Student: Which surface of the target does the binder cover? The target is a lipocalin/cytosolic fatty-acid binding domain-containing protein from the oyster family.
Target sequence: MGVPTLMFVFLVFCYIDKSLERNTGKHTGLDHNKLSGRWYLFMDNRSSTVRDNTFGDFEVESDGKLLNTLYRYFPDLQECRTSSLMFQPIRSDSSPEMAVEFEVIRRSTNDVLGTQKMLYIDDDSANGFVIMHQESNLMDTYLVVTRSKNPSDQKPAINAALIDLNLNPEIFYEKSANYGCETMTEQGFVF
Starting binder, a 63-residue minibinder: MKLTEKEFERLVDDFLSEGFYAKNPDDVEAFAKALEKFGEDDERTRKYAEIMVKELLEILKEK

Predicted structure:
Amino acid sequence: MGVPTLMFVFLVFCYIDKSLERNTGKHTGLDHNKLSGRWYLFMDNRSSTVRDNTFGDFEVESDGKLLNTLYRYFPDLQECRTSSLMFQPIRSDSSPEMAVEFEVIRRSTNDVLGTQKMLYIDDDSANGFVIMHQESNLMDTYLVVTRSKNPSDQKPAINAALIDLNLNPEIFYEKSANYGCETMTEQGFVF
Amino acid sequence: MKLTEKEFERLVDDFLSEGFYAKNPDDVEAFAKALEKFGEDDERTRKYAEIMVKELLEILKEK
Repeated sequence: MGVPTLMFVFLVFCYIDKSLERNTGKHTGLDHNKLSGRWYLFMDNRSSTVRDNTFGDFEVESDGKLLNTLYRYFPDLQECRTSSLMFQPIRSDSSPEMAVEFEVIRRSTNDVLGTQKMLYIDDDSANGFVIMHQESNLMDTYLVVTRSKNPSDQKPAINAALIDLNLNPEIFYEKSANYGCETMTEQGFVF
Repeated sequence: MKLTEKEFERLVDDFLSEGFYAKNPDDVEAFAKALEKFGEDDERTRKYAEIMVKELLEILKEK
């Protein structure tokens, strides 16, 4: 019987939405400043290594847009690669600056790649994490990004948030955490 | 016909977002075939091609 599960998912969704709102009519979503800065890709629900050794920077832009720069280190090549994305708010009853769902655009080609929705945020500057849902034609995935490069102490809170979202933590894969791009980009070596 | 170095560098960087979002299977297969073809000429290109083709195939299998 799925009724208790559906009610739980509904209640959690309503709770998360109200928690993100902070006030009663002006903001029904997420303050994008809480997303700004660097997040390390900790895990997703895919076995592929495509998200290994990856971190991204968010920069808040006008009209609720986010600039996202992905950095991935390739240890076998000792090279750092980058890609630039624009997250454009999907319109709702909320203002663009509080949107939780985005159309994702590859800036090099202006191709629309899919959508990304922020499901849960812990905005602690040292130990925070975000759970996101990513959809495209070929991929439907949930991913967890963290403020810490080593989020071992945050795993219980992350798993609890996944369970509250009706997601099974056991189907998530931790990604490799060789973040060589930090060293290489700080020294100006980007390929 | 060989890619220029600039064209190759762009292909590799676009793969990062393509691997995340994989919006069109024809594009994923075209990237995989292009990477395999260019990997025949150069060890660095071959290493990138091996990684990216493997990852794209894993994405397609898990779809």

Tutor: It covers a face built from strands and the loops beside them. Nonpolar side chains such as Leu70, Phe74, Val104 and Leu113 lie among five arginines: Arg46, Arg51, Arg72, Arg81 and Arg106. Loop residues 46-51 and 136-139 complete the site. The binder meets it mainly with helices 1 and 3. Structures and verdicts alike are a prediction model's opinion of the interface; nothing here is a laboratory measurement. Each trial is compared with the running best, which at first is the starting binder.

Student: Trial 1. Any binding penalty from Glu9Ile + Glu18Leu + Arg44Tyr?

Tutor: Yes, a large predicted penalty, so the running best stays. On helix 1, Glu9 and Glu18 form salt bridges with the target's Arg81 and Arg106. Ile9 finds no steady contact, and Leu18 packs against Gln134 instead. On helix 3, Tyr44 trades Arg44's salt bridge with Glu79 for hydrogen bonds to Glu79 and Arg81. A likely reason is the loss of negative charge facing arginines.

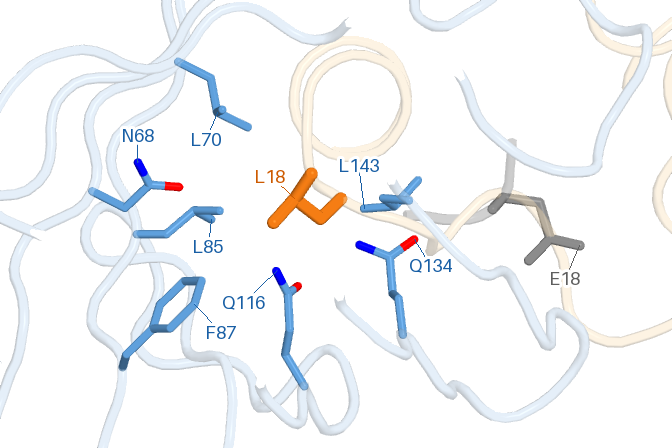
Glu18Leu in close-up, with the old side chain gray, the new one orange and target residues, including Leu70, Leu85 and Gln134, blue. Throughout, dashed lines are the polar contacts of just the one model drawn; the description keeps to bonds found in a majority of the models.

Student: Trial 2. True or false: Val12Asp + Ala22Met + Met52Ile makes the binder a weaker binder of the target?

Tutor: True; it is predicted to be much weaker, and it is dropped. In the running best, Val12 on helix 1 packs against Arg81, Ala22 in the following loop touches Leu138, and Met52 on helix 3 has no steady contact. The model finds no placement it trusts for the variant, so there are no new contacts to read, and the old ones don't explain the failure.

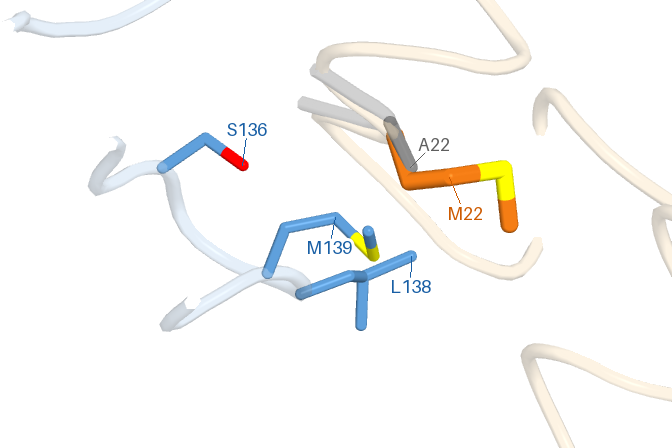
Ala22Met in close-up, with target residues Ser136, Leu138 and Met139.

Student: Trial 3. Is the Arg10His + Phe20Val + Glu55Arg variant an improvement over the running best for binding the target?

Tutor: No, the prediction is a large step backward, again without a reliable placement. Arg10 had no steady contact, and Phe20 only grazed Arg51 and Gln134. Glu55, on helix 3, had more to lose: a hydrogen bond to Thr49, packing on Thr49 and Val50, and a salt bridge with Arg72. Arginine there probably sets positive charge against positive charge. The running best is unchanged.

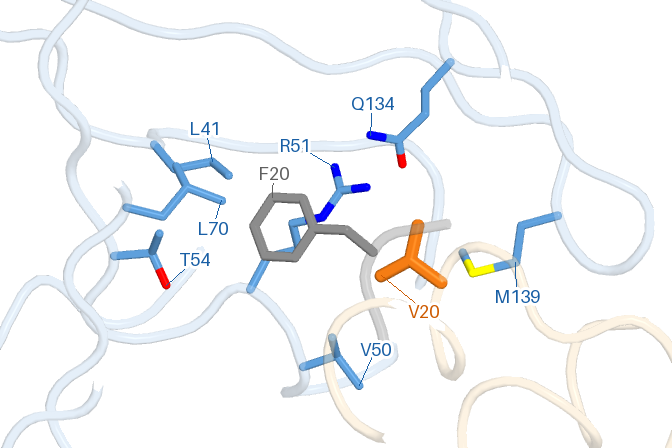
Phe20Val in close-up, with target residues including Val50, Arg51 and Gln134.

Student: Trial 4. Does the Glu9Gln + Val12Thr + Phe20Trp variant gain or lose affinity for the target compared with the running best?

Tutor: It loses affinity, by a wide predicted margin, and isn't kept. All three positions are on helix 1, where Glu9 pairs with Arg81, Val12 packs on that same arginine, and Phe20 makes only marginal contact. No dependable pose emerges for the replacements. Neutral Gln9 cannot form a salt bridge, which may contribute.

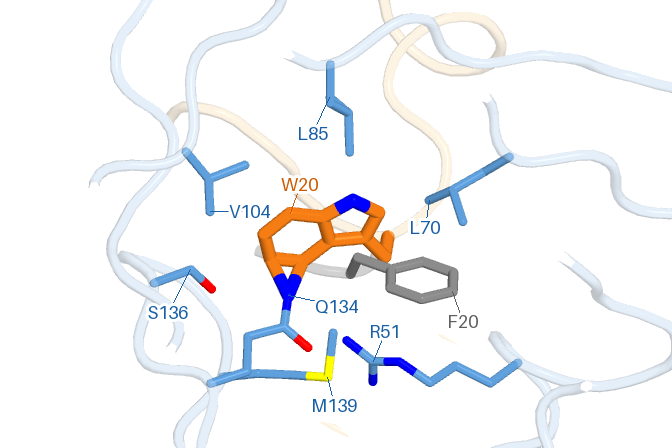
Phe20Trp in close-up, with target residues including Arg51, Leu70 and Gln134.

Student: Trial 5. So if I introduce Ser17Met + Glu58Phe + Ile59Asp, does binding go down?

Tutor: Yes, it drops in the prediction, though less drastically, and the running best stands. On helix 1, Met17 replaces a hydrogen bond to Arg106 with packing on Ser83, Arg106 and Leu113. On helix 3, Phe58 packs on Ser47 and Ser48, while Asp59 gives up Met139 for a salt bridge with Arg46 and a hydrogen bond to Ser48. But Glu62 loses its own salt bridge with Arg46. Perhaps the two acids compete for one arginine, leaving little net gain.

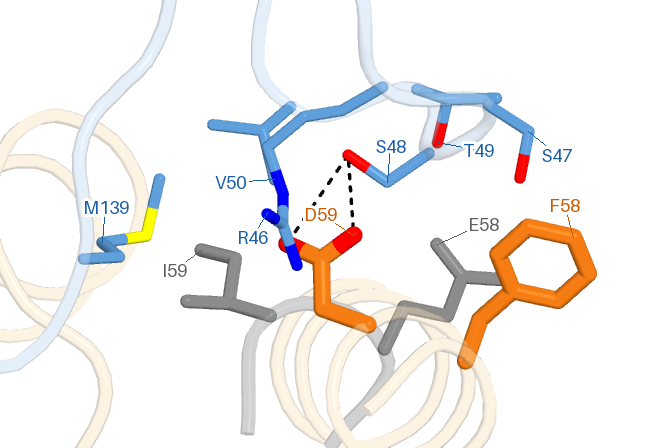
Ile59Asp and Glu58Phe in close-up, with target residues including Arg46, Ser48 and Met139.

Student: Trial 6. Does the Asp14Lys + Phe20Trp + Arg44Tyr variant weaken or strengthen the association of the binder with the target?

Tutor: It weakens it, and the predicted loss is large; the mutations are discarded. Asp14 on helix 1 packs on Arg106, and Arg44 on helix 3 pairs with Glu79. The variant's pose is too uncertain to show what replaces them. Lys14 would plausibly bring positive charge towards Arg106.

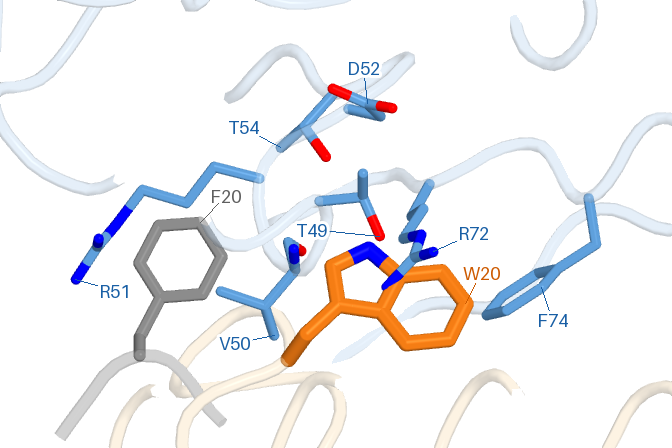
Phe20Trp in close-up, the variant laid onto the earlier design's pose, with target residues including Arg51, Thr54 and Phe74.

Student: Trial 7. Any binding penalty from Gly19Leu + Lys23Arg + Lys63Ser?

Tutor: None; it's a large predicted bonus, and all three mutations join the running best. In the loop after helix 1, Lys23 offered only a backbone hydrogen bond to Asn137. Arg23 forms a salt bridge with Asp111, packs on Asp111 and Leu113, and hydrogen-bonds to the backbone of Val112, despite lying near Arg106. Leu19 merely skims Val50, and Ser63 stays on Leu138 as Lys63 did. Arg23's pairing with an acid is the clearest gain, but the trial doesn't separate the three.

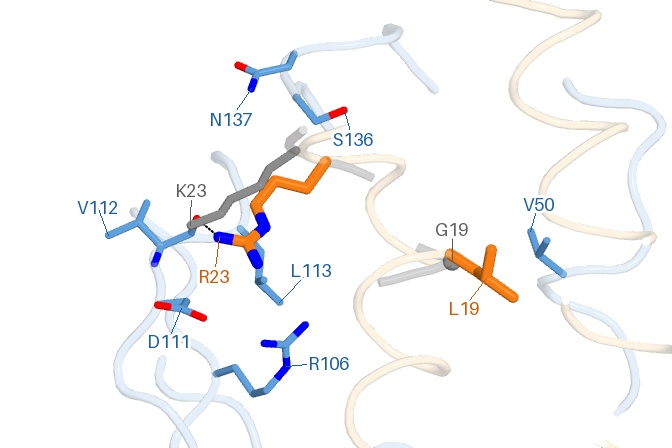
Lys23Arg and Gly19Leu in close-up, with target residues including Val50, Asp111 and Leu113.

Student: Trial 8. True or false: Arg10Tyr + Glu18Trp + Ile59Tyr makes the binder a weaker binder of the target?

Tutor: True, and much weaker by prediction, so the running best holds. Tyr10 moves from Ser108 to Arg106 and Thr109. Trp18 gives up Glu18's salt bridge with Arg106 and just grazes Met139. On helix 3, Tyr59 keeps Met139, loses Val50 and reaches Arg46 and Ser48. Asp13's salt bridge with Arg81 also disappears. Neutral tryptophan can't replace glutamate's charge, a probable part of the loss.

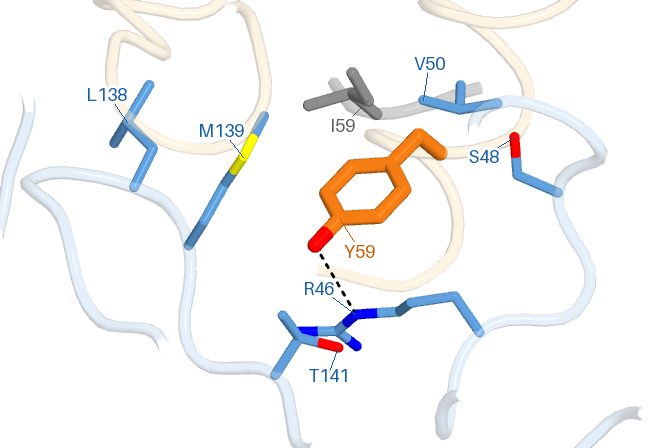
Ile59Tyr in close-up, with target residues including Arg46, Val50 and Met139.

Student: Trial 9. Is the Tyr21Phe + Pro25Glu + Lys47Arg variant an improvement over the running best for binding the target?

Tutor: Yes, a plain predicted improvement, and these three mutations are carried forward too. At the end of helix 1, Phe21 loses Leu85 and Tyr21's hydrogen bond to Gln116, but keeps Val104, Leu113 and Gln134 and adds Gly114. Glu25 on helix 2 stays on Leu138, as Pro25 did. Arg47 on helix 3 keeps Leu77 and gains a hydrogen bond to the backbone of Asp76. Phenylalanine probably suits the largely nonpolar patch, though the credit is shared.

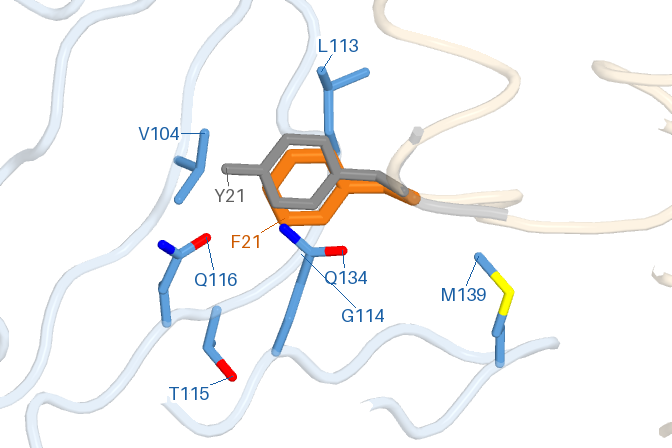
Tyr21Phe in close-up, with target residues including Val104, Leu113 and Gln116.

Student: Trial 10. Does the Leu16Ser + Phe20Tyr + Phe31Arg variant gain or lose affinity compared with the running best?

Tutor: It loses affinity, a clear but not extreme predicted drop, and is set aside. On helix 1, Leu16 packs on Arg72, Phe74, Arg81 and Thr82; Ser16 touches nothing steadily. Tyr20 keeps Leu41, Arg51 and Leu70, exchanging Thr54 for Gln134. Arg31 on helix 2 comes near Arg106, a like charge. Serine is likely too small and polar to replace leucine's packing.

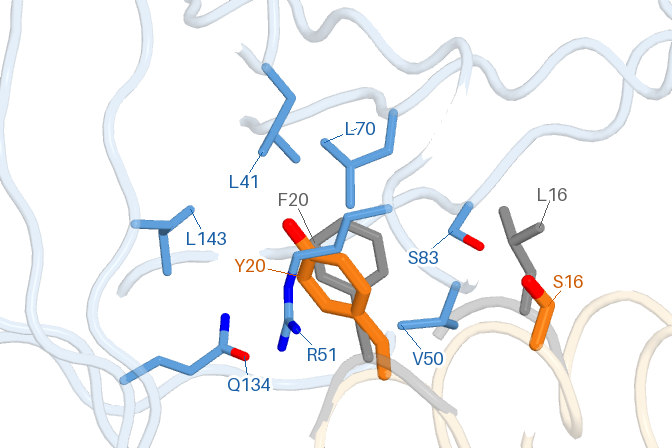
Phe20Tyr and Leu16Ser in close-up, with target residues including Leu41, Arg51 and Leu70.

Student: Trial 11. So if I introduce Glu5Arg + Leu16Thr + Glu18Pro, does binding go down?

Tutor: Yes, it falls sharply in the prediction, leaving the running best in place. Thr16 replaces leucine's broad packing with a hydrogen bond and packing at Ser83. Pro18 loses the salt bridge with Arg106 and only brushes Val50 and Arg72. Residue 5 has no steady contact before or after. Losing the charge at 18 may matter, but the trial can't isolate it.

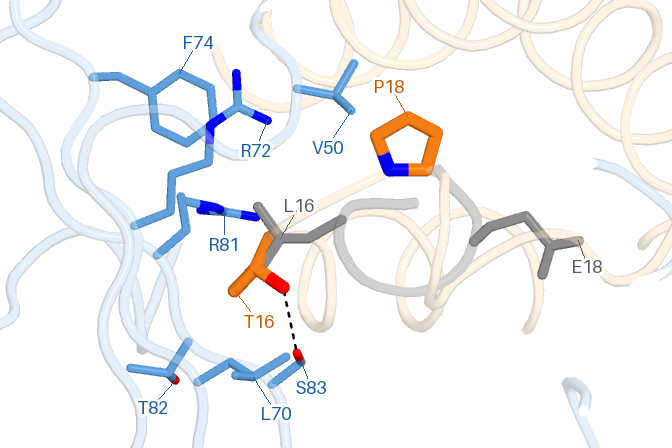
Leu16Thr and Glu18Pro in close-up, with target residues including Arg72, Phe74 and Ser83.

Student: Trial 12. Does the Ser17Glu + Arg23Val + Glu62Gln variant weaken or strengthen the association?

Tutor: It weakens it considerably, according to the prediction, and isn't adopted. Glu17 keeps a hydrogen bond to Ser83 and adds a salt bridge with Arg106. Against that, Val23 loses Asp111 and Leu113 and packs on Leu138, while Gln62 on helix 3 loses the salt bridge with Arg46. One charge pair gained probably doesn't repay two lost.

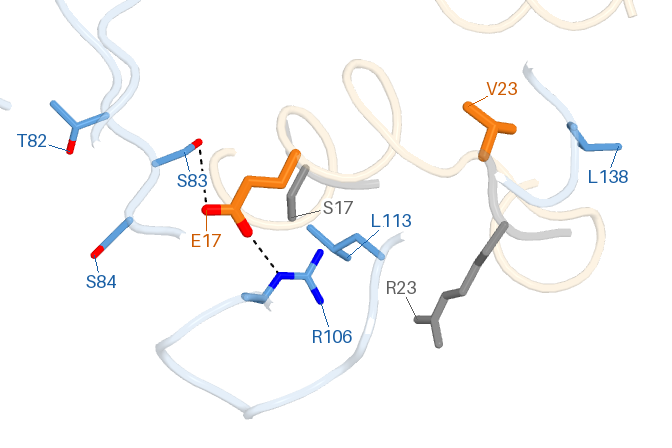
Arg23Val and Ser17Glu in close-up, the old binder laid onto the new pose, with target residues including Ser83, Arg106 and Leu113.

Student: Trial 13. Any binding penalty from Ala22Arg + Arg47Gln + Glu62Ser?

Tutor: Yes, a heavy one is predicted, so nothing changes in the running best. Arg22 keeps Leu138 and Met139 and adds a hydrogen bond to Ser48, but sits near Arg46 and Arg51. Gln47 keeps Leu77 and loses the bond to Asp76's backbone. Ser62 loses Glu62's salt bridge with Arg46. The charge balance around Arg46 has probably turned unfavorable.

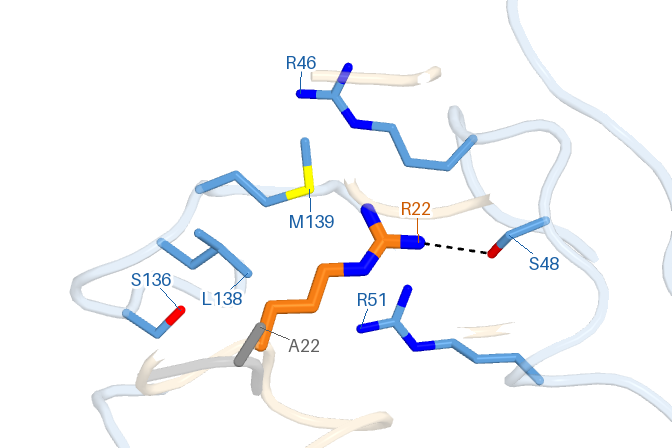
Ala22Arg in close-up, with target residues including Arg46, Arg51 and Leu138.

Student: Trial 14. True or false: Phe21His + Ala22Ile + Ile59Leu makes the binder a weaker binder?

Tutor: True; the predicted weakening is large, and the mutations are rejected. The whole pose shifts. His21 leaves Val104, Leu113 and Gly114 and barely reaches Asn137. Ile22 keeps Leu138 but loses Met139 and the backbone hydrogen bond to Ser136. Leu59 keeps Val50 and Met139 and adds Ser48. Histidine, being more polar, presumably suits Phe21's patch poorly.

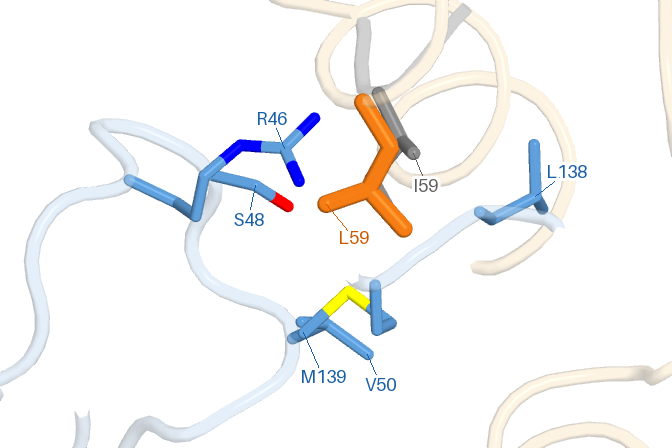
Ile59Leu in close-up, with target residues including Ser48, Val50 and Met139.

Student: Trial 15. Is the Leu16Gln + Phe20Tyr + Arg47Ala variant an improvement over the running best?

Tutor: No, it's on par by prediction, so the running best is retained. Gln16 gives up leucine's packing but hydrogen-bonds to Arg72 and the backbone of Val50. Tyr20 keeps Arg51 and Leu70 and loses Leu41 and Thr54. Ala47 still packs on Leu77, without the bond to Asp76. Gln16's new polar contacts may offset some of the losses.

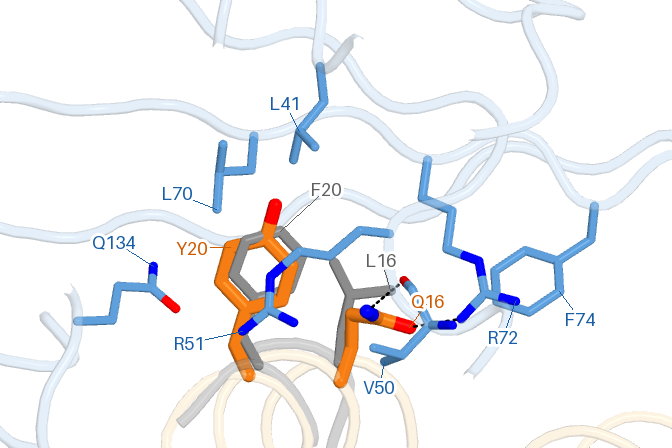
Phe20Tyr and Leu16Gln in close-up, with target residues including Val50, Arg51 and Arg72.

Student: Trial 16. Does the Phe20Lys + Phe21Leu + Ile59Asn variant gain or lose affinity?

Tutor: It loses affinity, with a large predicted drop, and goes no further. Phe20 had packed on Leu41, Arg51, Thr54 and Leu70, Phe21 on Val104 and Leu113, and Ile59 on Val50 and Met139. The model can't place the variant convincingly. Lysine near Arg51 is a plausible problem, since both are positive.

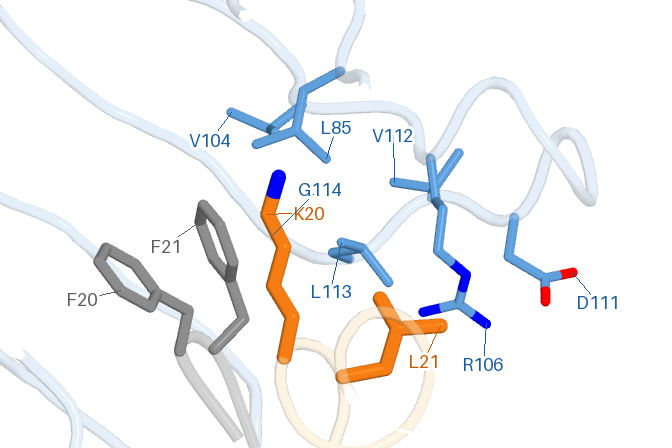
Phe20Lys and Phe21Leu in close-up, the variant laid onto the earlier design's pose, with target residues including Val104, Leu113 and Gly114.

Student: Trial 17. So if I introduce Ser17Asp + Glu25Trp + Glu62Asp, does binding go down?

Tutor: Yes, it drops far in the prediction, and the running best survives. Asp17 adds a salt bridge with Arg106, and Trp25 adds Met139 to Leu138. Asp62 still packs on Arg46 and bonds with Ser47, but loses the salt bridge with Arg46, perhaps because aspartate is shorter. Most contacts are kept or gained, so they don't account for so large a loss.

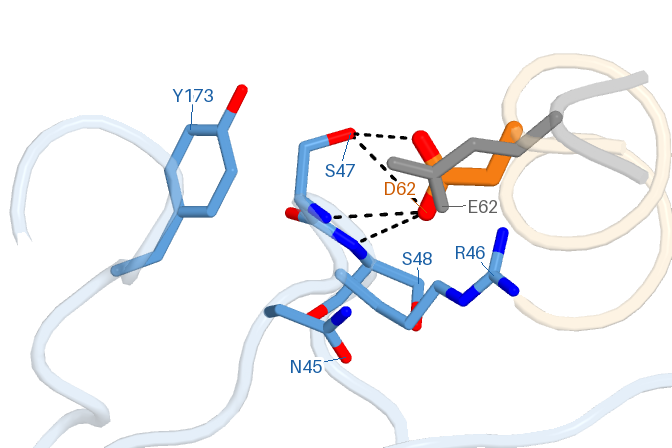
Glu62Asp in close-up, with target residues including Arg46, Ser47 and Ser48.

Student: Which design is the overall best?

Tutor: The one from trial 9, carrying Gly19Leu, Tyr21Phe, Lys23Arg, Pro25Glu, Lys47Arg and Lys63Ser. It is predicted to bind far better than the start.
Best design: MKLTEKEFERLVDDFLSELFFARNEDDVEAFAKALEKFGEDDERTRRYAEIMVKELLEILKES

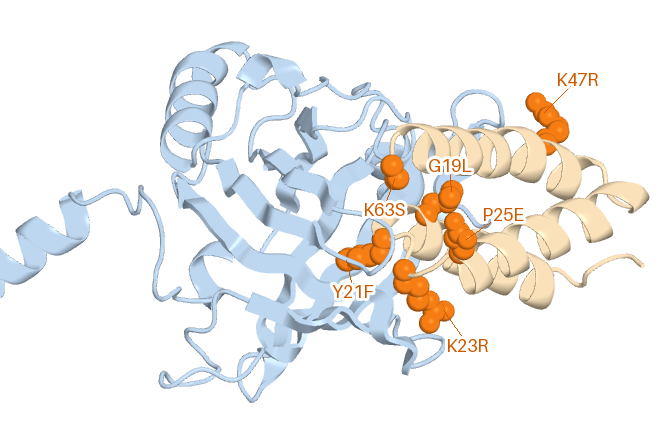
The whole final complex, target pale blue and binder pale orange, with side chains that differ from the start as orange spheres.

Student: What does this target want from a binder?

Tutor: The predictions favor acids facing its arginines: Glu18 for Arg106, Glu55 for Arg72 and Glu62 for Arg46. Every replacement tried at those positions came in a trio that fell far behind, even Glu62Asp. Position 23 favors arginine, which reaches Asp111.

Between the charges, the site favors nonpolar side chains: Phe20, Phe21 and Ile59, with a small Ala22 beside them. Leu16 is less strict, since glutamine appeared in a trio that held level, while serine and threonine appeared in losing ones. Tyr20 was in that level trio too, but also in a losing one.

Avoid extra positive charge near the arginines unless an acid is within reach, and avoid polar replacements at 21 and 59. An added salt bridge is no guarantee: acids at 17 gained one with Arg106, yet their trios lost. Because mutations came in threes, these are leanings, not proof about any single residue.